# Recognition of ribosomal protein uL22 by a helical minibinder

A surface made largely of loops and chain ends poses a mixed chemical problem. Its hydrophobic side chains lie among carboxylates and exposed backbone groups, so a partner that covers them must also make up for the water it strips from their polar neighbours. The large ribosomal subunit protein uL22 from Chloroflexota presents such a site, where both ends of its chain lie beside the end of a helix.

Target sequence: MGAEVLARAKHVPMPARKVRRVVDRIRGLKADEALELLHVLPHAAALPVAKLIRSAIANAEENFGMSRDGLYVAKIAADDGPGVMPGKGWRRRFGGRGRSRPIRKRSSHLTVVLEEKVTSD

Starting minibinder, 79 residues: SEAAYFIRLMRRSIELIEEAAEGGGYAKLARQAERRAKVLRKRVKKYEGLPREQRQARELLRRVERLIREYRRLAREAQ

Predicted complex (target, then binder):
Amino acid sequence: MGAEVLARAKHVPMPARKVRRVVDRIRGLKADEALELLHVLPHAAALPVAKLIRSAIANAEENFGMSRDGLYVAKIAADDGPGVMPGKGWRRRFGGRGRSRPIRKRSSHLTVVLEEKVTSD
Amino acid sequence: SEAAYFIRLMRRSIELIEEAAEGGGYAKLARQAERRAKVLRKRVKKYEGLPREQRQARELLRRVERLIREYRRLAREAQ
């Protein structure tokens, strides 16, 4: 029912499971509070999640005139992506017991929905 | 389309301002309405090639401008 601003980040180079640990902790928080928590979390996934939330906040402010103080993380989810090939193939190992295929790095897609709540004080 | 999405979201955002007005706090709400008006003025210009969406943006702008005037008046009276 609220005004909702959507943002996505595709092809995040980490498995969705690792990202879910982070997004599950911030679901429902005010956007600014979520950023504060992400700043102190020890997980690598906090960085791309924080980047996505900052982008969504900027979009809400610039394109819709919303106040960041009234934005909440209404929905956030990570889904499995198609995988990311290792950079430049240098990670391939010759001499690995007959293995000839590179191991695909897992990737994920992030979706966030910020919901506007307007308060009068 | 992107324009239709903007109109739908902005209309809902303005409705949230109107709903919050039942609780007072008119100076803050007037400032929030002013931020919406600023964005709407840009979109009215942007939508010159989209007559339906431009008309809708103008309607929302007039609605917001009335809210700004009303809430500024009420904020002065509440002091």

All structures here are computed, and every statement about binding comes from a prediction of the interface, not from a measurement. Each mutant is compared with the parent sequence, meaning the best design up to that point.

## Helix 1 along target F64 and V118

The first substitution, F6->W, replaces a phenylalanine in binder helix 1 that rests against target F64. By the model, the mutant is more likely to bind, and it becomes the parent sequence. The tryptophan stays on F64 and adds a hydrogen bond to the backbone of target N63, while binder V39 loses its contact with N63. The gain probably comes from the indole, which combines an aromatic face with an NH donor.

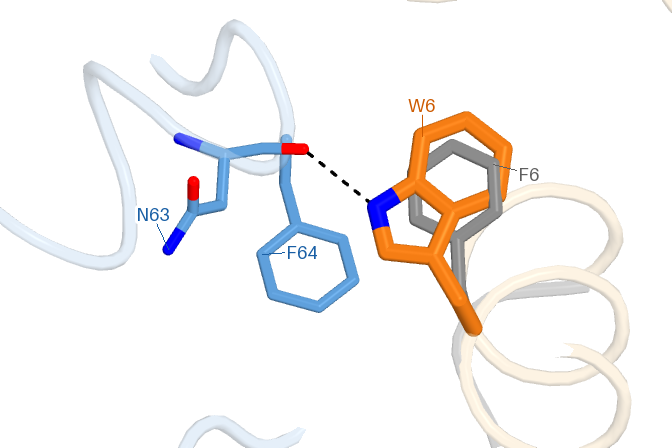
F6->W beside target N63 and F64, with the old side chain in gray, the new one in orange and target residues in blue. Only one of the repeated predictions is pictured each time, with dashes for its possible hydrogen bonds; some don't hold up in repeat predictions, and the text doesn't count them.

Farther along the helix, L16->K puts a charge in place of a leucine lying against target E116 and V118. The model rates this mutant less likely to bind, so leucine stays. No reliable arrangement of the complex emerges, but any attraction between lysine and E116 seems not to repay the lost hydrophobic packing.

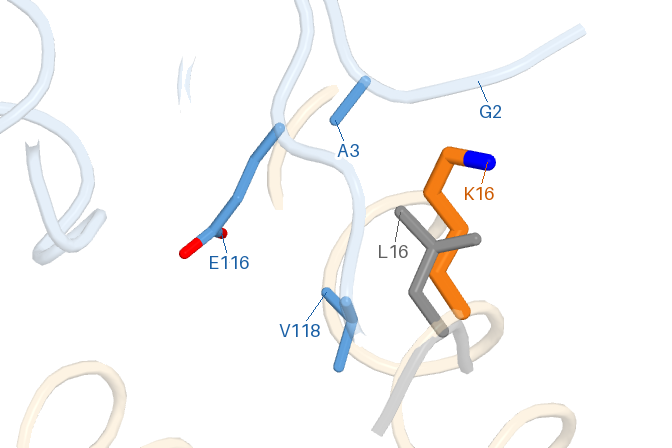
L16->K with target G2, A3, E116 and V118.

Binder A20 also meets target V118, and A20->L enlarges it. Predicted binding becomes far less likely, and the substitution is dropped. The model cannot place this binder with confidence; the gap may admit little more than a methyl group.

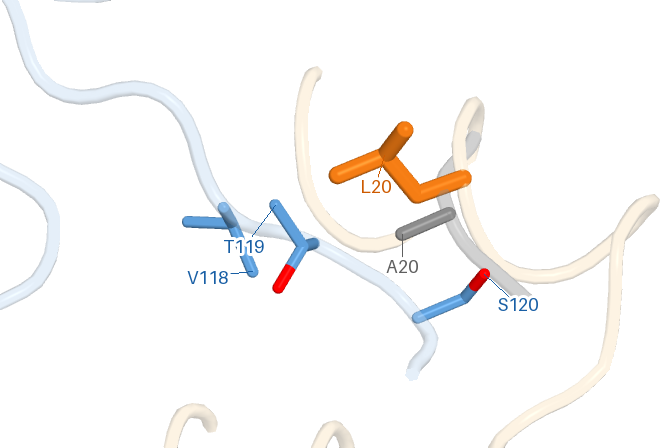
A20->L with target V118, T119 and S120.

## Helix 2 and the target's loops

Q32->S shortens a helix 2 residue that only grazes target S67. This mutant is computed to be less likely to bind and is set aside. Its binding geometry is uncertain, and so faint a contact does not explain the loss, though serine is a poorer helix former than glutamine.

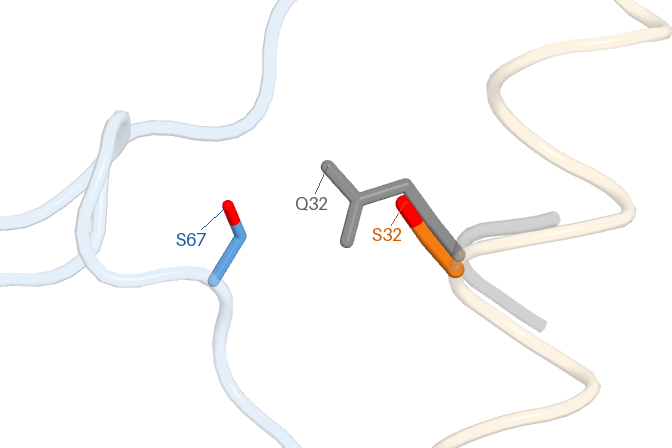
Q32->S near target S67.

L29->A trims a helix 2 leucine that, in the parent sequence, brushes target V118 and T119. The model finds binding less likely, and L29 is retained. There is no dependable structure to inspect, but the leucine may shield the edge of the interface or support the binder's own fold.

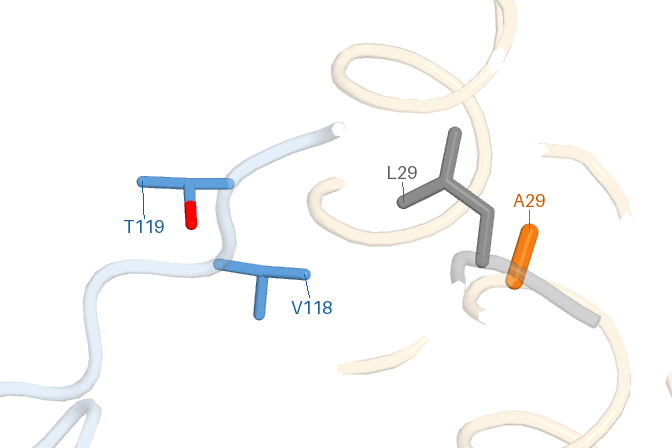
L29->A near target V118 and T119.

Binder R35 lies against target G65 and hydrogen-bonds to the backbone of G65 and M66. With R35->F, the binder is less likely to bind by the model, so arginine remains. The phenyl ring still covers G65, but the hydrogen bonds are gone. This loop appears to need donors for its exposed carbonyls, which phenylalanine cannot supply.

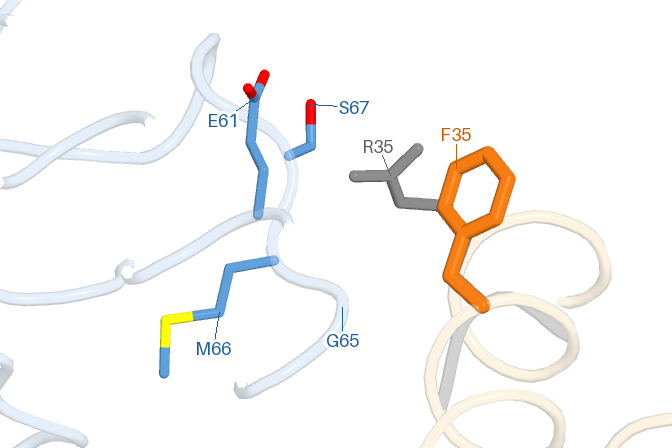
R35->F with target E61, G65, M66 and S67.

## The middle of helix 1

M10->L exchanges one hydrophobic side chain for another at a binder position touching target F64. The mutant is predicted to be less likely to bind and is not kept. Its placement is unresolved; perhaps flexible, unbranched methionine fits around the ring in a way that leucine cannot.

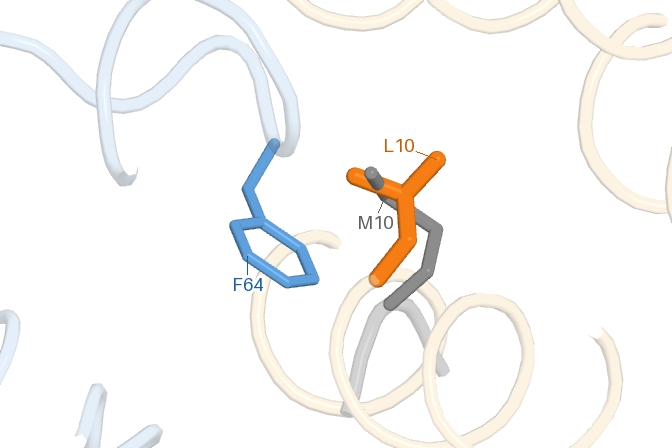
M10->L beside target F64.

Binder S13 hydrogen-bonds to target E116, and S13->K replaces its hydroxyl with a long, positively charged side chain. By the model, binding is far less likely, and serine stays. No convincing complex is found. Although lysine can pair with glutamate, it may be too long for a space that serine already spans.

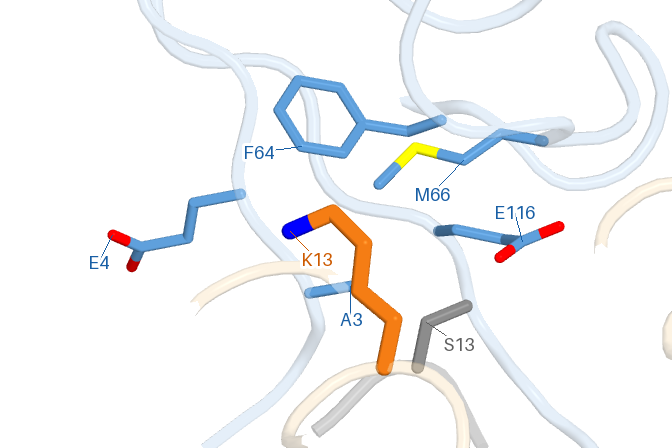
S13->K with target A3, E4, F64, M66 and E116.

S13->A keeps the same position small but removes the hydroxyl that reaches target E116. This mutant, too, is far less likely to bind in the prediction and is discarded. It has no well-defined bound position. Since alanine adds no bulk and suits a helix, the loss points to the hydrogen bond itself.

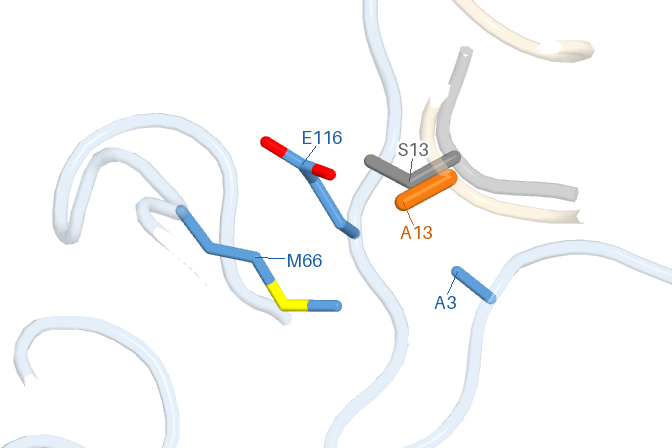
S13->A with target A3, M66 and E116.

One turn along, I17->Y puts an aromatic ring where the binder's isoleucine meets target V118. The model judges binding far less likely, leaving the parent sequence unchanged. The new contacts cannot be assigned reliably, but a long, rigid phenol plausibly fits poorly against the compact valine.

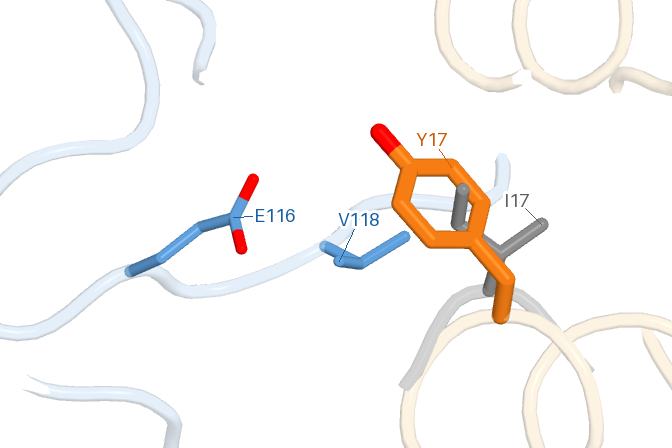
I17->Y with target E116 and V118.

## The target's chain ends

L29->K introduces a charge at the helix 2 position that lightly touches target V118 and T119. Computed binding is far less likely, and the substitution is not carried forward. The model settles on no clear complex. The penalty exceeds that for alanine, suggesting that charge here adds a cost beyond the loss of leucine's nonpolar surface.

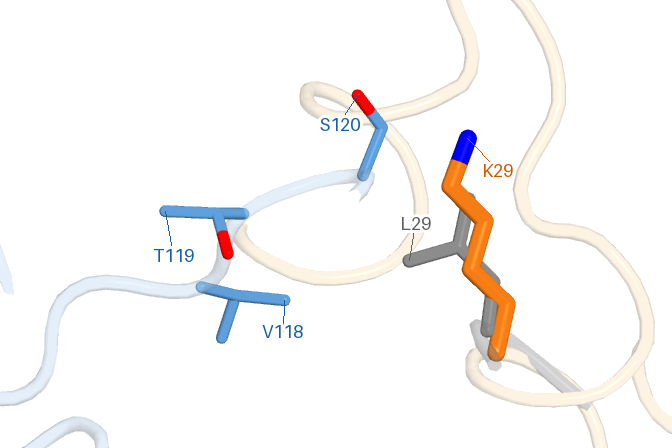
L29->K with target V118, T119 and S120.

At the target's other terminus, R12 of binder helix 1 hydrogen-bonds to the backbone of M1 and leans on A3. R12->F gives a mutant that the model considers much less likely to bind, so arginine is kept. Its docking is uncertain, but phenylalanine has no side-chain donor with which to hold the target backbone.

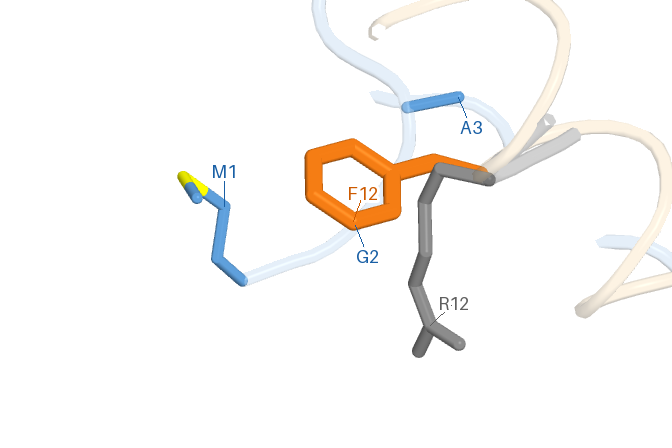
R12->F with target M1, G2 and A3.

R12->Y replaces the same arginine, next to target M1 and A3, with a ring bearing a hydroxyl. Binding is again far less likely by the model, and the parent sequence stands. No trustworthy structure results. A donor alone is apparently insufficient, and arginine's reach, flexibility or charge may be what both rings lack.

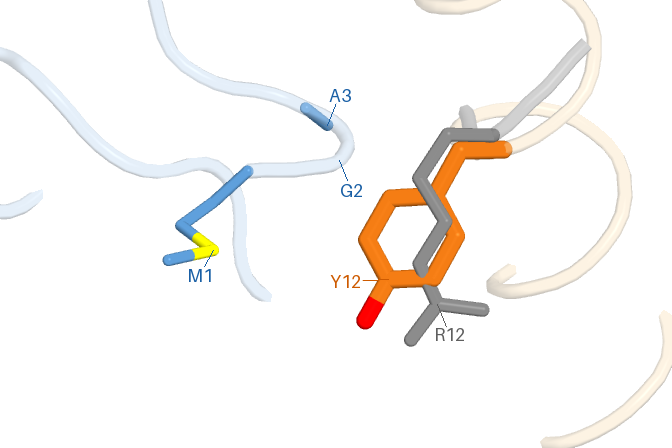
R12->Y with target M1, G2 and A3.

G25->E adds an acidic side chain to the loop between binder helices 1 and 2, where glycine skims target S120 and D121. The prediction makes this mutant less likely to bind, and glycine remains. With the bound geometry in doubt, repulsion from D121 and strain in the binder's turn are both possible causes.

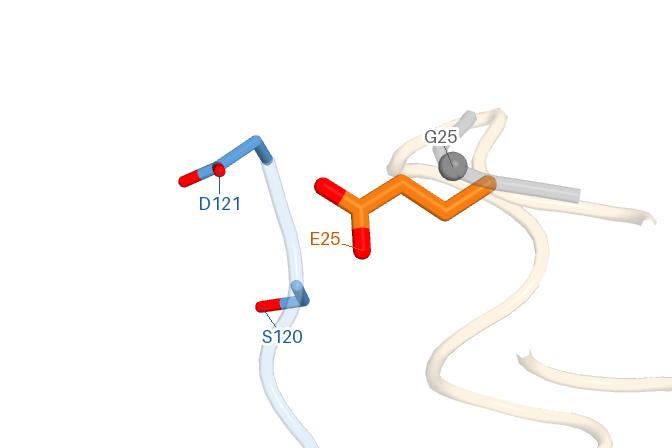
G25->E near target S120 and D121.

## Around target N63, F64 and V118

V39->T swaps a methyl for a hydroxyl on a helix 2 residue that sits against target F64. The mutant is less likely to bind, according to the model, and is passed over. Its contacts are undetermined, but because the shape hardly changes, added polarity beside the ring is the likely cost.

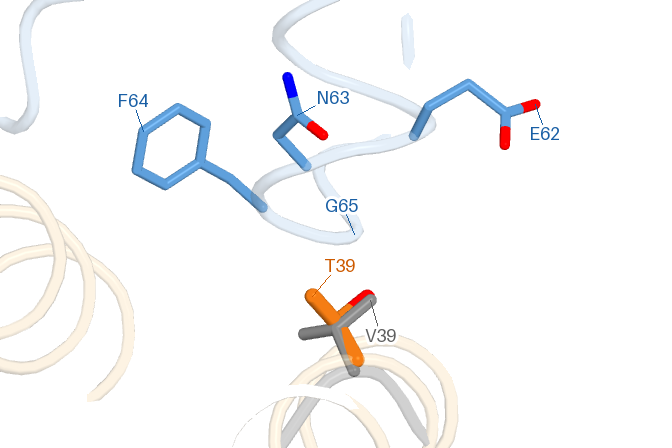
V39->T with target E62, N63, F64 and G65.

On helix 1, I17->N puts an amide in place of the isoleucine covering target V118. Modelled binding is far less likely, so isoleucine stays. The binder cannot be positioned reliably. Taken with the tyrosine mutant, this suggests that the position needs both aliphatic character and moderate size.

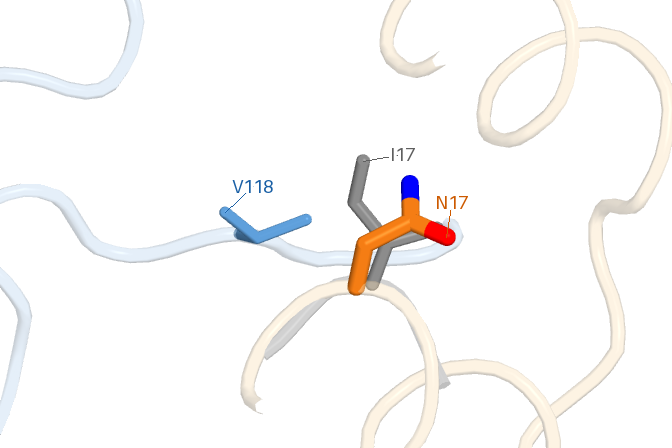
I17->N beside target V118.

R43->M removes the charge from a helix 2 residue in only marginal contact with target N63. By the model, this mutant is far less likely to bind, and it is dropped. It yields no credible complex, and the original contact does not account for so large an effect.

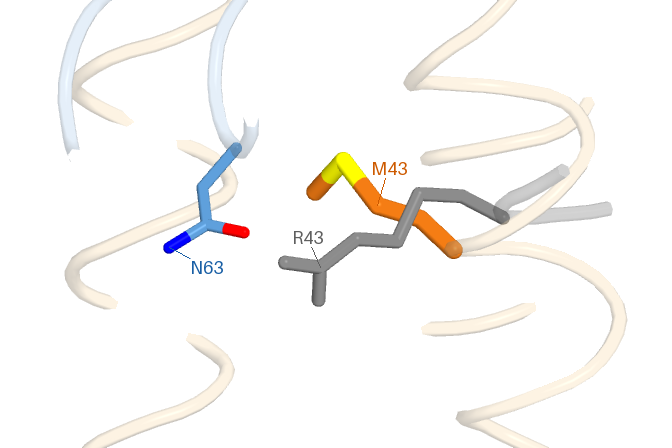
R43->M near target N63.

L9->T places a smaller, more polar residue in helix 1, where leucine presses against target A3, E4 and F64. The model finds this mutant far more likely to bind, and it becomes the parent sequence. Threonine keeps only the F64 contact, while binder Y5 now rests on F64 and binder V39 regains target N63. No hydrogen bond from T9 to the target appears, so the benefit may come from reduced bulk that lets neighbouring residues settle closer.

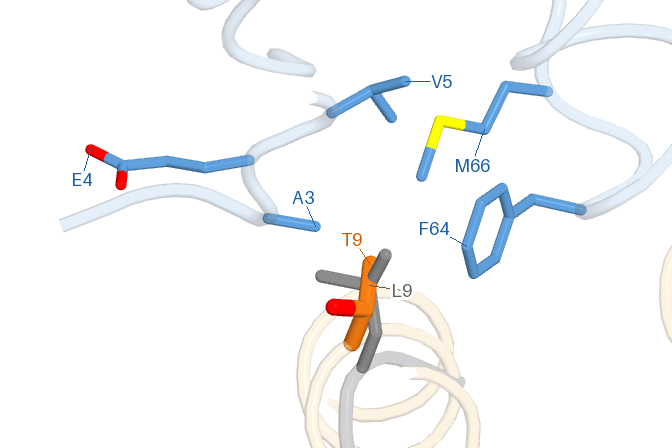
L9->T with target A3, E4, V5, F64 and M66.

## The assembled interface

The best design carries F6->W and L9->T. Its interface is predicted with confidence, and by the model it is far more likely to bind than the starting minibinder.

Final sequence: SEAAYWIRTMRRSIELIEEAAEGGGYAKLARQAERRAKVLRKRVKKYEGLPREQRQARELLRRVERLIREYRRLAREAQ

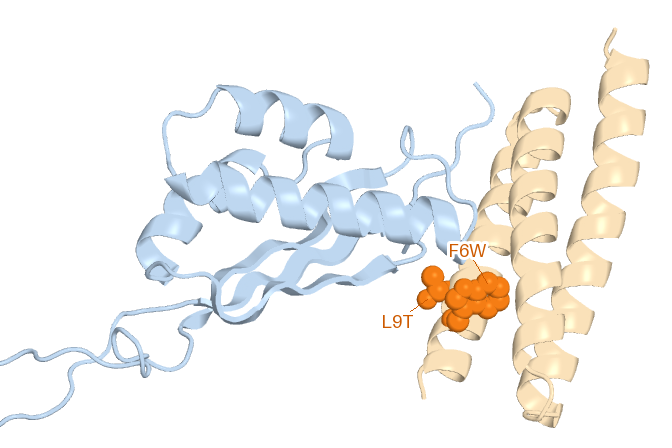
The whole final complex, with the target in pale blue, the binder in pale orange and the side chains changed by F6->W and L9->T as orange spheres.

## What uL22 asks of a binder

The predictions favor closely fitted packing around target F64 and V118. Binder Y5, W6, T9, M10 and V39 surround F64, with tryptophan preferred to phenylalanine at position 6 and threonine to leucine at position 9. Binder L16, I17 and A20 cover V118, which appears to suit medium-sized aliphatic side chains at positions 16 and 17 and a small one at 20.

Around these patches, the favored design bonds to exposed target backbone: Y5 to E4 and L6, W6 to N63, R12 to M1, K28 to T119, and R35 to G65 and M66. Target E116 takes a hydrogen bond from binder S13 and a salt bridge from R36, while target D121 pairs with binder K28. The mutants support keeping arginine at 12 and 35 and serine at 13, whereas the roles of Y5, K28 and R36 rest on the modelled structure alone.

The predictions disfavor added bulk or polarity facing target V118, aromatic replacements for binder R12 and R35, and even the conservative substitutions M10->L and V39->T. They also favor retaining binder G25, L29, Q32 and R43, so a residue that makes little contact with the target is not necessarily free to change.